User: The target sequence is: MANTPDGARAQARDIMASSYGWGDDQFSCLNSLWTKESNWRVEASNGGSGATGIPQALPGDKMATVAADWQTSARTQIVWGLGYIKGSYGTPCAAWSHSQSLNWY

The starting minibinder is: VPVSPEQRERIRRQLLEAIERLEAVRRRAPGLDRNSPASTDAYYDAVEQGVGKQLETEAERAALERLLREIRREREQ

Structure prediction before any mutation:
């Protein structure tokens, strides 16, 4: 099912390849990063900060820039998160390395 | 409600440290165009999001936003 953790992983792999040219090495890093952030749960919410969703966007409504269904759609959250990673870190592995060092991305 | 001067200074130090650390990561990133306006915006968005996750209150996050705008202006001059 598309919005489950496994469905989200499958969609992320497809989008990484088609939109960014990222393969299995970058997916392994993304998988580690978003497992740490949310365990790939669309509904994840950090009670302290309010960081939301698979990528833990703060504030979560930044993801509305992609689509109105951001609160319930794995695809919308993934599209936002990969764009954030590309713009901020260049690659998922750079973002994962930053998260391991500083405990945030 | 505004943060105290002490809280404001602490947040400024956190921002400067985050900027320095993220700069080091981005310097080594293959294929990242660090000079584009979009890349610059993404860089400071990451700093704001990351430091913001470490703060406890909305007042502190509001101070973060203002401080980051100030730091960004100073660095771009």
């Amino acid at each position: 099912m598309a919005n489950t953790p496994d469905g989200a992983r499958a969609q992320a792999r497809d989008i990484m390849a088609s939109s960014y040219g990222w393969g299995d090495d970058q997916f392994s890093c993304l998988n580690s990063l978003w497992t740490k952030e949310s365990n790939w749960r669309v509904e994840a919410s950090n009670g302290g900060s309010g960081a939301t969703g698979i990528p833990q966007a703060l504030p979560g409504d930044k993801m509305a820039t992609v689509a109105a269904d951001w609160q319930t759609s794995a695809r919308t959250q993934i599209v936002w998160g990969l764009g954030y990673i590309k713009g901020s870190y260049g690659t998922p592995c750079a973002a994962w390395s930053h998260s391991q060092s500083l405990n945030w991305y | 409600v505004p943060v105290s001067p002490e809280q404001r200074e602490r947040i400024r130090r956190q921002l400067l440290e985050a900027i320095e650390r993220l700069e080091a990561v981005r310097r080594r990133a293959p294929g990242l165009d660090r000079n584009s306006p979009a890349s610059t915006d993404a860089y400071y968005d990451a700093v704001e999001q990351g430091v913001g996750k470490q703060l406890e209150t909305e007042a502190e996050r509001a101070a973060l936003e203002r401080l980051l705008r100030e730091i960004r202006r100073e660095r771009e001059q």

Where do they meet?

Model: The target is a lytic transglycosylase domain-containing protein from Micrococcales. Binder helix 1 lies against its Tyr89, His98, Leu102 and Trp104, helix 2 runs from its Gly87 and Tyr84 toward Leu58 and Glu37, and helix 3 touches its Ser49. All structures and binding effects here are computed estimates, untested by experiment.

User: What does Ala42→Lys + Ala46→Phe + Gln49→Lys do in binder helix 2?

Model: This step is predicted to be strongly damaging. Originally, the alanines rest on target Gly87 and Tyr84, while Gln49 hydrogen-bonds to target Lys62 and the Leu58 backbone. The variant has no reliable placement, perhaps because larger side chains crowd the surface and Lys49 repels target Lys62.

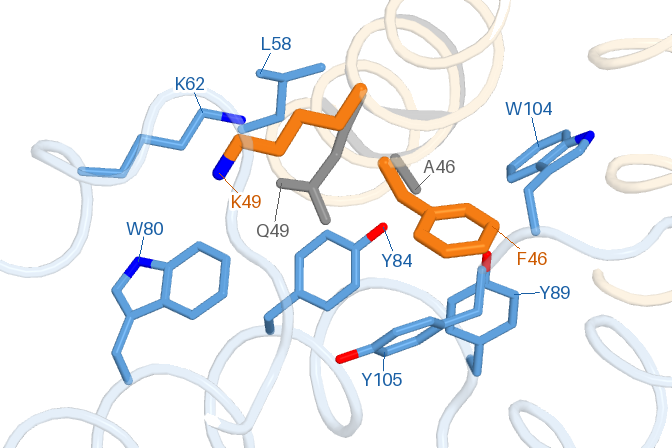
Gln49→Lys and Ala46→Phe on the earlier pose near target Lys62 and Tyr84, with old side chains gray, new ones orange and target residues blue. In every panel, a dashed line is a polar contact in that particular model; a bond that most other predictions lack is treated as absent in the text.

User: And Ala42→Lys + Gln49→Asp + Lys53→Met?

Model: It is predicted to be very damaging, leaving the pose uncertain. Methionine cannot reproduce Lys53's salt bridge to target Glu37, and aspartate may be too short for Gln49's hydrogen bonds.

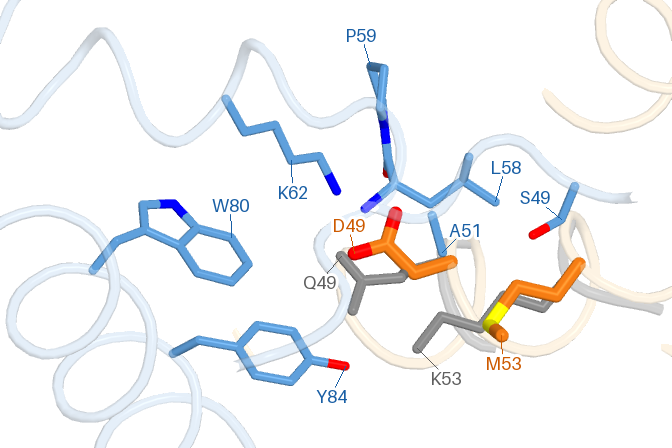
Gln49→Asp and Lys53→Met on the earlier pose, near target Leu58 and Lys62.

User: What about Tyr43→Phe + Gly52→Ala, also in helix 2?

Model: The pair is predicted to be highly advantageous and enters the working design. Contacts explain little: neither residue at 43 steadily touches the target, and Ala52 grazes target Ser49 and Leu58 where glycine grazed only Leu58. Alanine may stabilize the helix, though neither mutation is tested alone.

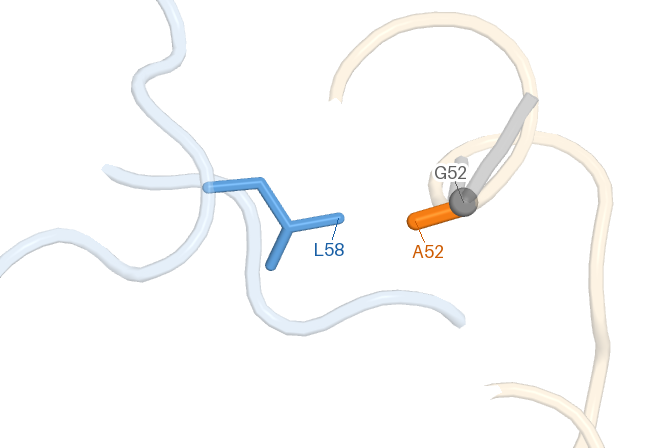
Gly52→Ala beside target Leu58.

User: From there, Ala46→Gly + Gly50→Phe?

Model: A strongly damaging effect is predicted, with no dependable pose. Glycine removes the methyl group lying against target Tyr84 and may loosen the helix. Phenylalanine may not fit where Gly50 skims target Trp104.

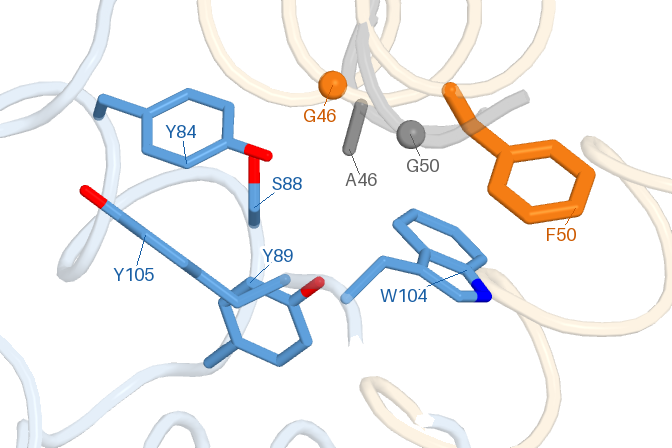
Ala46→Gly and Gly50→Phe near target Tyr84 and Trp104.

User: How does Ala42→Asn + Gln49→Trp fare?

Model: It is predicted to be severely damaging. Asn42 still meets target Gly87, but its backbone hydrogen bond to target Ser88 is gone. Trp49 lies against target Lys62 and Tyr84 without glutamine's hydrogen bonds, and binder Lys53 loses its salt bridge. Aromatic packing seems a poor substitute for these polar links.

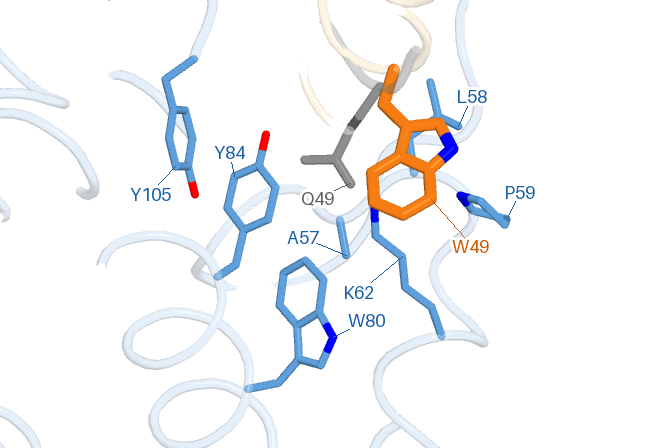
Gln49→Trp among target Leu58, Lys62 and Tyr84.

User: What about Leu22→Trp + Pro30→Gly + Ala52→Val?

Model: These are predicted to be very damaging together, and no clear binding arrangement emerges. Tryptophan may overfill Leu22's space against target Tyr89. Pro30 and Ala52 only brush the target, but glycine could loosen the loop, and valine suits helices less than alanine does.

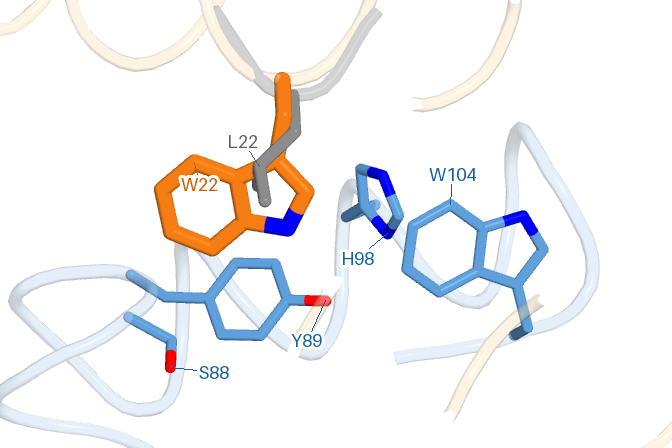
Leu22→Trp on the earlier pose, near target Tyr89 and Trp104.

User: And Arg26→His + Gly50→Leu + Lys53→Asn?

Model: The step is predicted to be heavily damaging, with the placement unresolved. Arg26 in helix 1 hydrogen-bonds to the target backbone at Gly87 and Ser88, which histidine may not reach. Asn53 gives up the charge facing target Glu37, and Leu50 adds bulk near target Trp104.

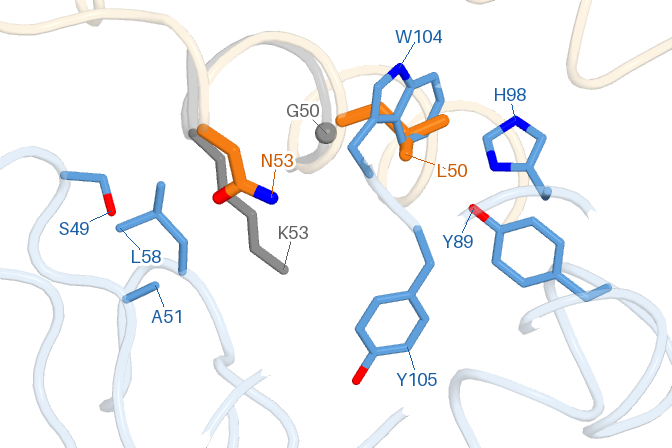
Lys53→Asn and Gly50→Leu on the earlier pose, near target Leu58 and Trp104.

User: Lys53→Leu + Gln54→Ser?

Model: Again, the predicted effect is strongly damaging and the pose unreliable. Leucine can form neither lysine's salt bridge nor its hydrogen bond to the target Gln56 backbone. That seems the likelier cause, since Gln54 only grazes target Trp104.

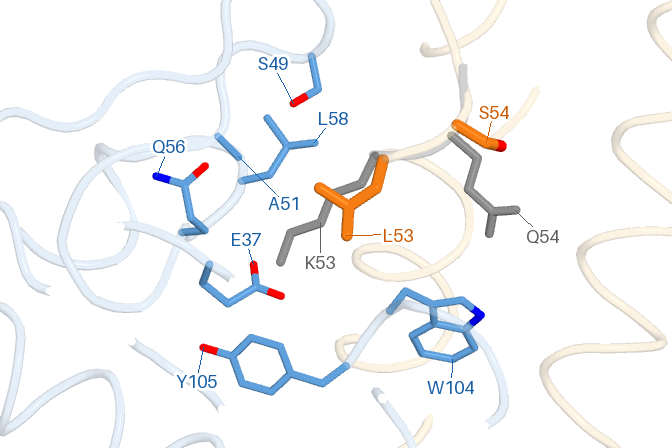
Lys53→Leu and Gln54→Ser on the earlier pose, near target Glu37, Gln56 and Trp104.

User: What happens with Leu22→Glu + Ala29→Glu + Ala46→Leu?

Model: They are predicted to be highly damaging, and the binder shifts. Position 22 trades target Tyr89 for a hydrogen bond to His98, and Leu46 leaves target Tyr84 for Tyr89 and Trp104. Loop residue 29 stays peripheral. Despite some new packing, binder Ala18 loses target Trp104, and binder Arg26 and Ala42 lose target Gly87, suggesting the original seating matters more.

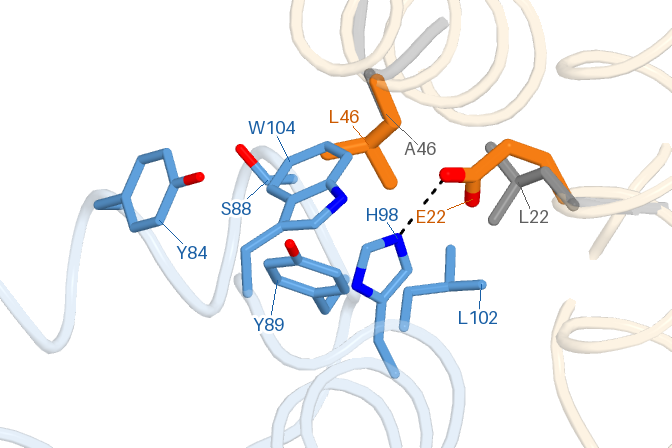
Ala46→Leu and Leu22→Glu near target Tyr89 and His98, with the old binder laid onto the new pose.

User: And Leu32→Thr + Gln49→Tyr?

Model: This pair is predicted to be severely damaging, yielding no trustworthy pose. Loop residue Leu32 only skims the target around Gly87. A rigid tyrosine ring probably cannot reproduce Gln49's bridge between target Leu58 and Lys62.

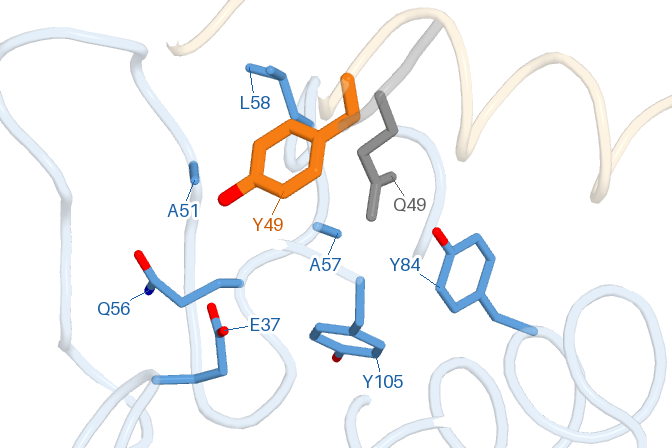
Gln49→Tyr near target Leu58 and Tyr84.

User: What about Ala52→Glu + Gln54→Val + Arg61→Tyr?

Model: The combination is predicted to be very damaging, with docking left uncertain. Ala52 and Gln54 make only glancing contacts, while Arg61 in helix 3 hydrogen-bonds to the target Gly48 backbone. Losing that bond or crowding target Leu58 with glutamate could contribute.

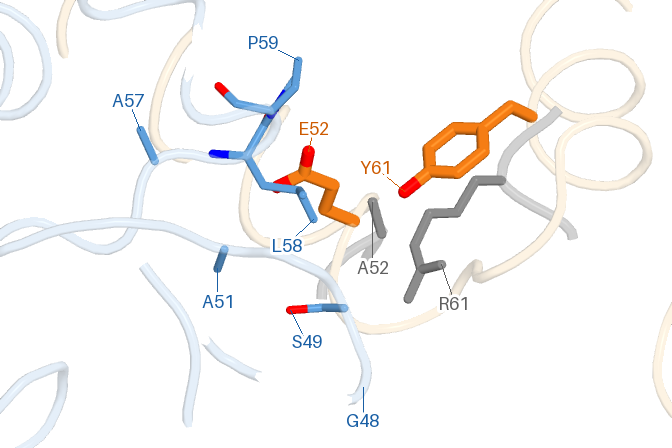
Arg61→Tyr and Ala52→Glu on the earlier pose, near target Gly48, Ser49 and Leu58.

User: Ala46→Tyr + Gln49→Phe?

Model: A strongly damaging result is predicted, without a settled pose. Both rings replace residues that lie against target Tyr84, where room may be limited, and phenylalanine cannot make glutamine's hydrogen bonds.

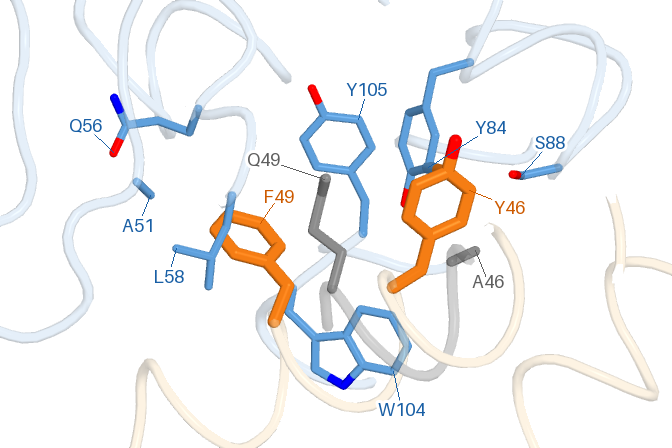
Gln49→Phe and Ala46→Tyr near target Leu58 and Tyr84.

User: How about Arg21→Ala + Leu22→Val + Leu64→Gly?

Model: This step is predicted to be highly advantageous, and all three join the working design. Ala21 keeps arginine's contact with target Leu102, and position 22 switches from target Tyr89 to Trp104. Binder Ala46 gains target Tyr89 and binder Gln54 settles against target Trp104, although Arg61's hydrogen bond and some packing by Gln49 and Lys53 are lost. Smaller helix 1 side chains may seat better, but the credit cannot be divided, even for position 64 in helix 3, which has no steady target contact.

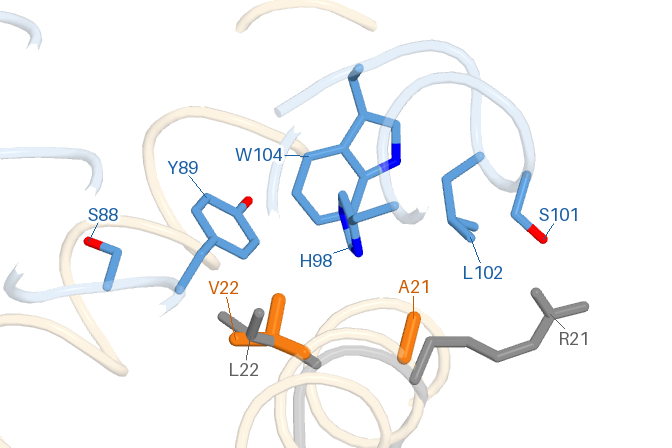
Leu22→Val and Arg21→Ala near target Tyr89, Leu102 and Trp104.

User: From that design, Val22→Met + Gln49→Asn?

Model: It is predicted to be heavily damaging. Met22 touches more of the target, adding Ser88, Tyr89 and His98. However, the shorter Asn49 keeps only the bond to the target Leu58 backbone, losing Lys62 and Tyr84. Binder Ala46 also loses target Tyr89, and Lys53's salt bridge breaks. The extra packing apparently does not compensate.

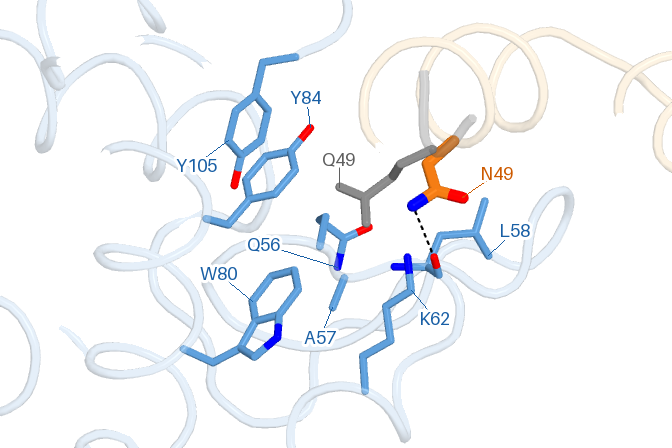
Gln49→Asn near target Leu58, Lys62 and Tyr84.

User: And Ala21→Leu + Val22→Arg + Leu32→Ile?

Model: These are predicted to be severely damaging, with no convincing placement. Arginine brings length and charge where valine meets target Trp104, a plausible mismatch. Leu21 adds bulk by target Leu102, while Ile32 alters a marginal loop contact.

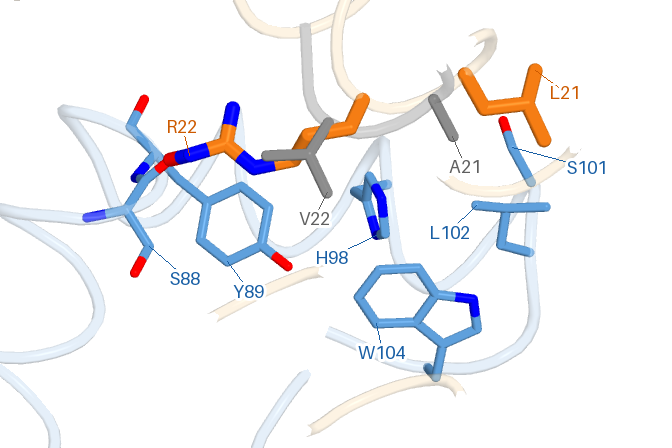
Val22→Arg and Ala21→Leu near target Leu102 and Trp104.

User: What about Ala21→Phe + Lys53→Glu + Arg61→Asn?

Model: The predicted effect is very damaging, and the pose is indeterminate. Glu53 would put a negative charge opposite target Glu37, probably turning attraction into repulsion. Phe21 places a ring where alanine meets target Leu102, while Arg61 by now only brushes the target.

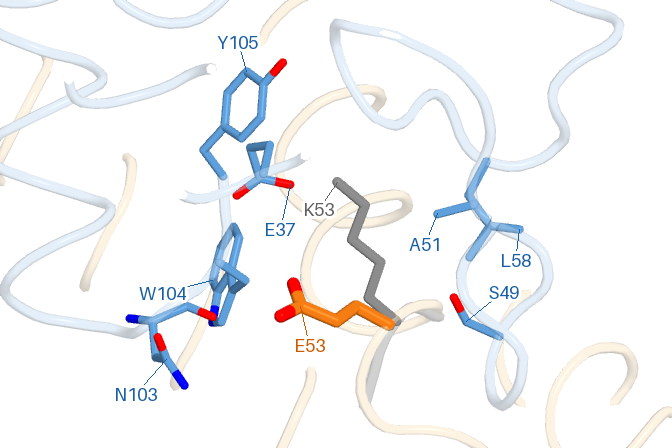
Lys53→Glu on the earlier pose, near target Glu37 and Leu58.

User: Which design comes out best, and what does this target want?

Model: The best carries Arg21→Ala + Leu22→Val + Tyr43→Phe + Gly52→Ala + Leu64→Gly. Its modelled interface is confident, and it is predicted to be far better than the start.

Its sequence is: VPVSPEQRERIRRQLLEAIEAVEAVRRRAPGLDRNSPASTDAFYDAVEQGVAKQLETEAERAAGERLLREIRREREQ

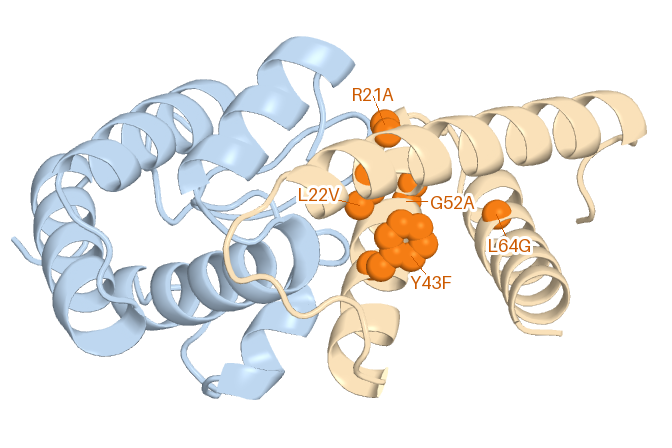
The final complex, with the target pale blue, the binder pale orange and side chains differing from the start as orange spheres.

The predictions favor compact nonpolar side chains at binder positions 18, 21, 22 and 25, against the target patch of Tyr89, His98, Leu102 and Trp104, with binder Gln54 also resting on Trp104. They favor alanine at 42, 46 and 52, against target Gly87, Tyr84 and Leu58 respectively, and glycine at 50.

Three polar binder residues appear to anchor this fit: Arg26 at the target Gly87 and Ser88 backbone, Gln49 between target Leu58 and Lys62, and Lys53 at target Glu37. Every variant replacing one fares far worse, though always alongside other mutations. The predictions argue against shortening these anchors, changing their charge or swapping them for hydrophobic residues, and against adding bulk at 22, 42, 46 or 50.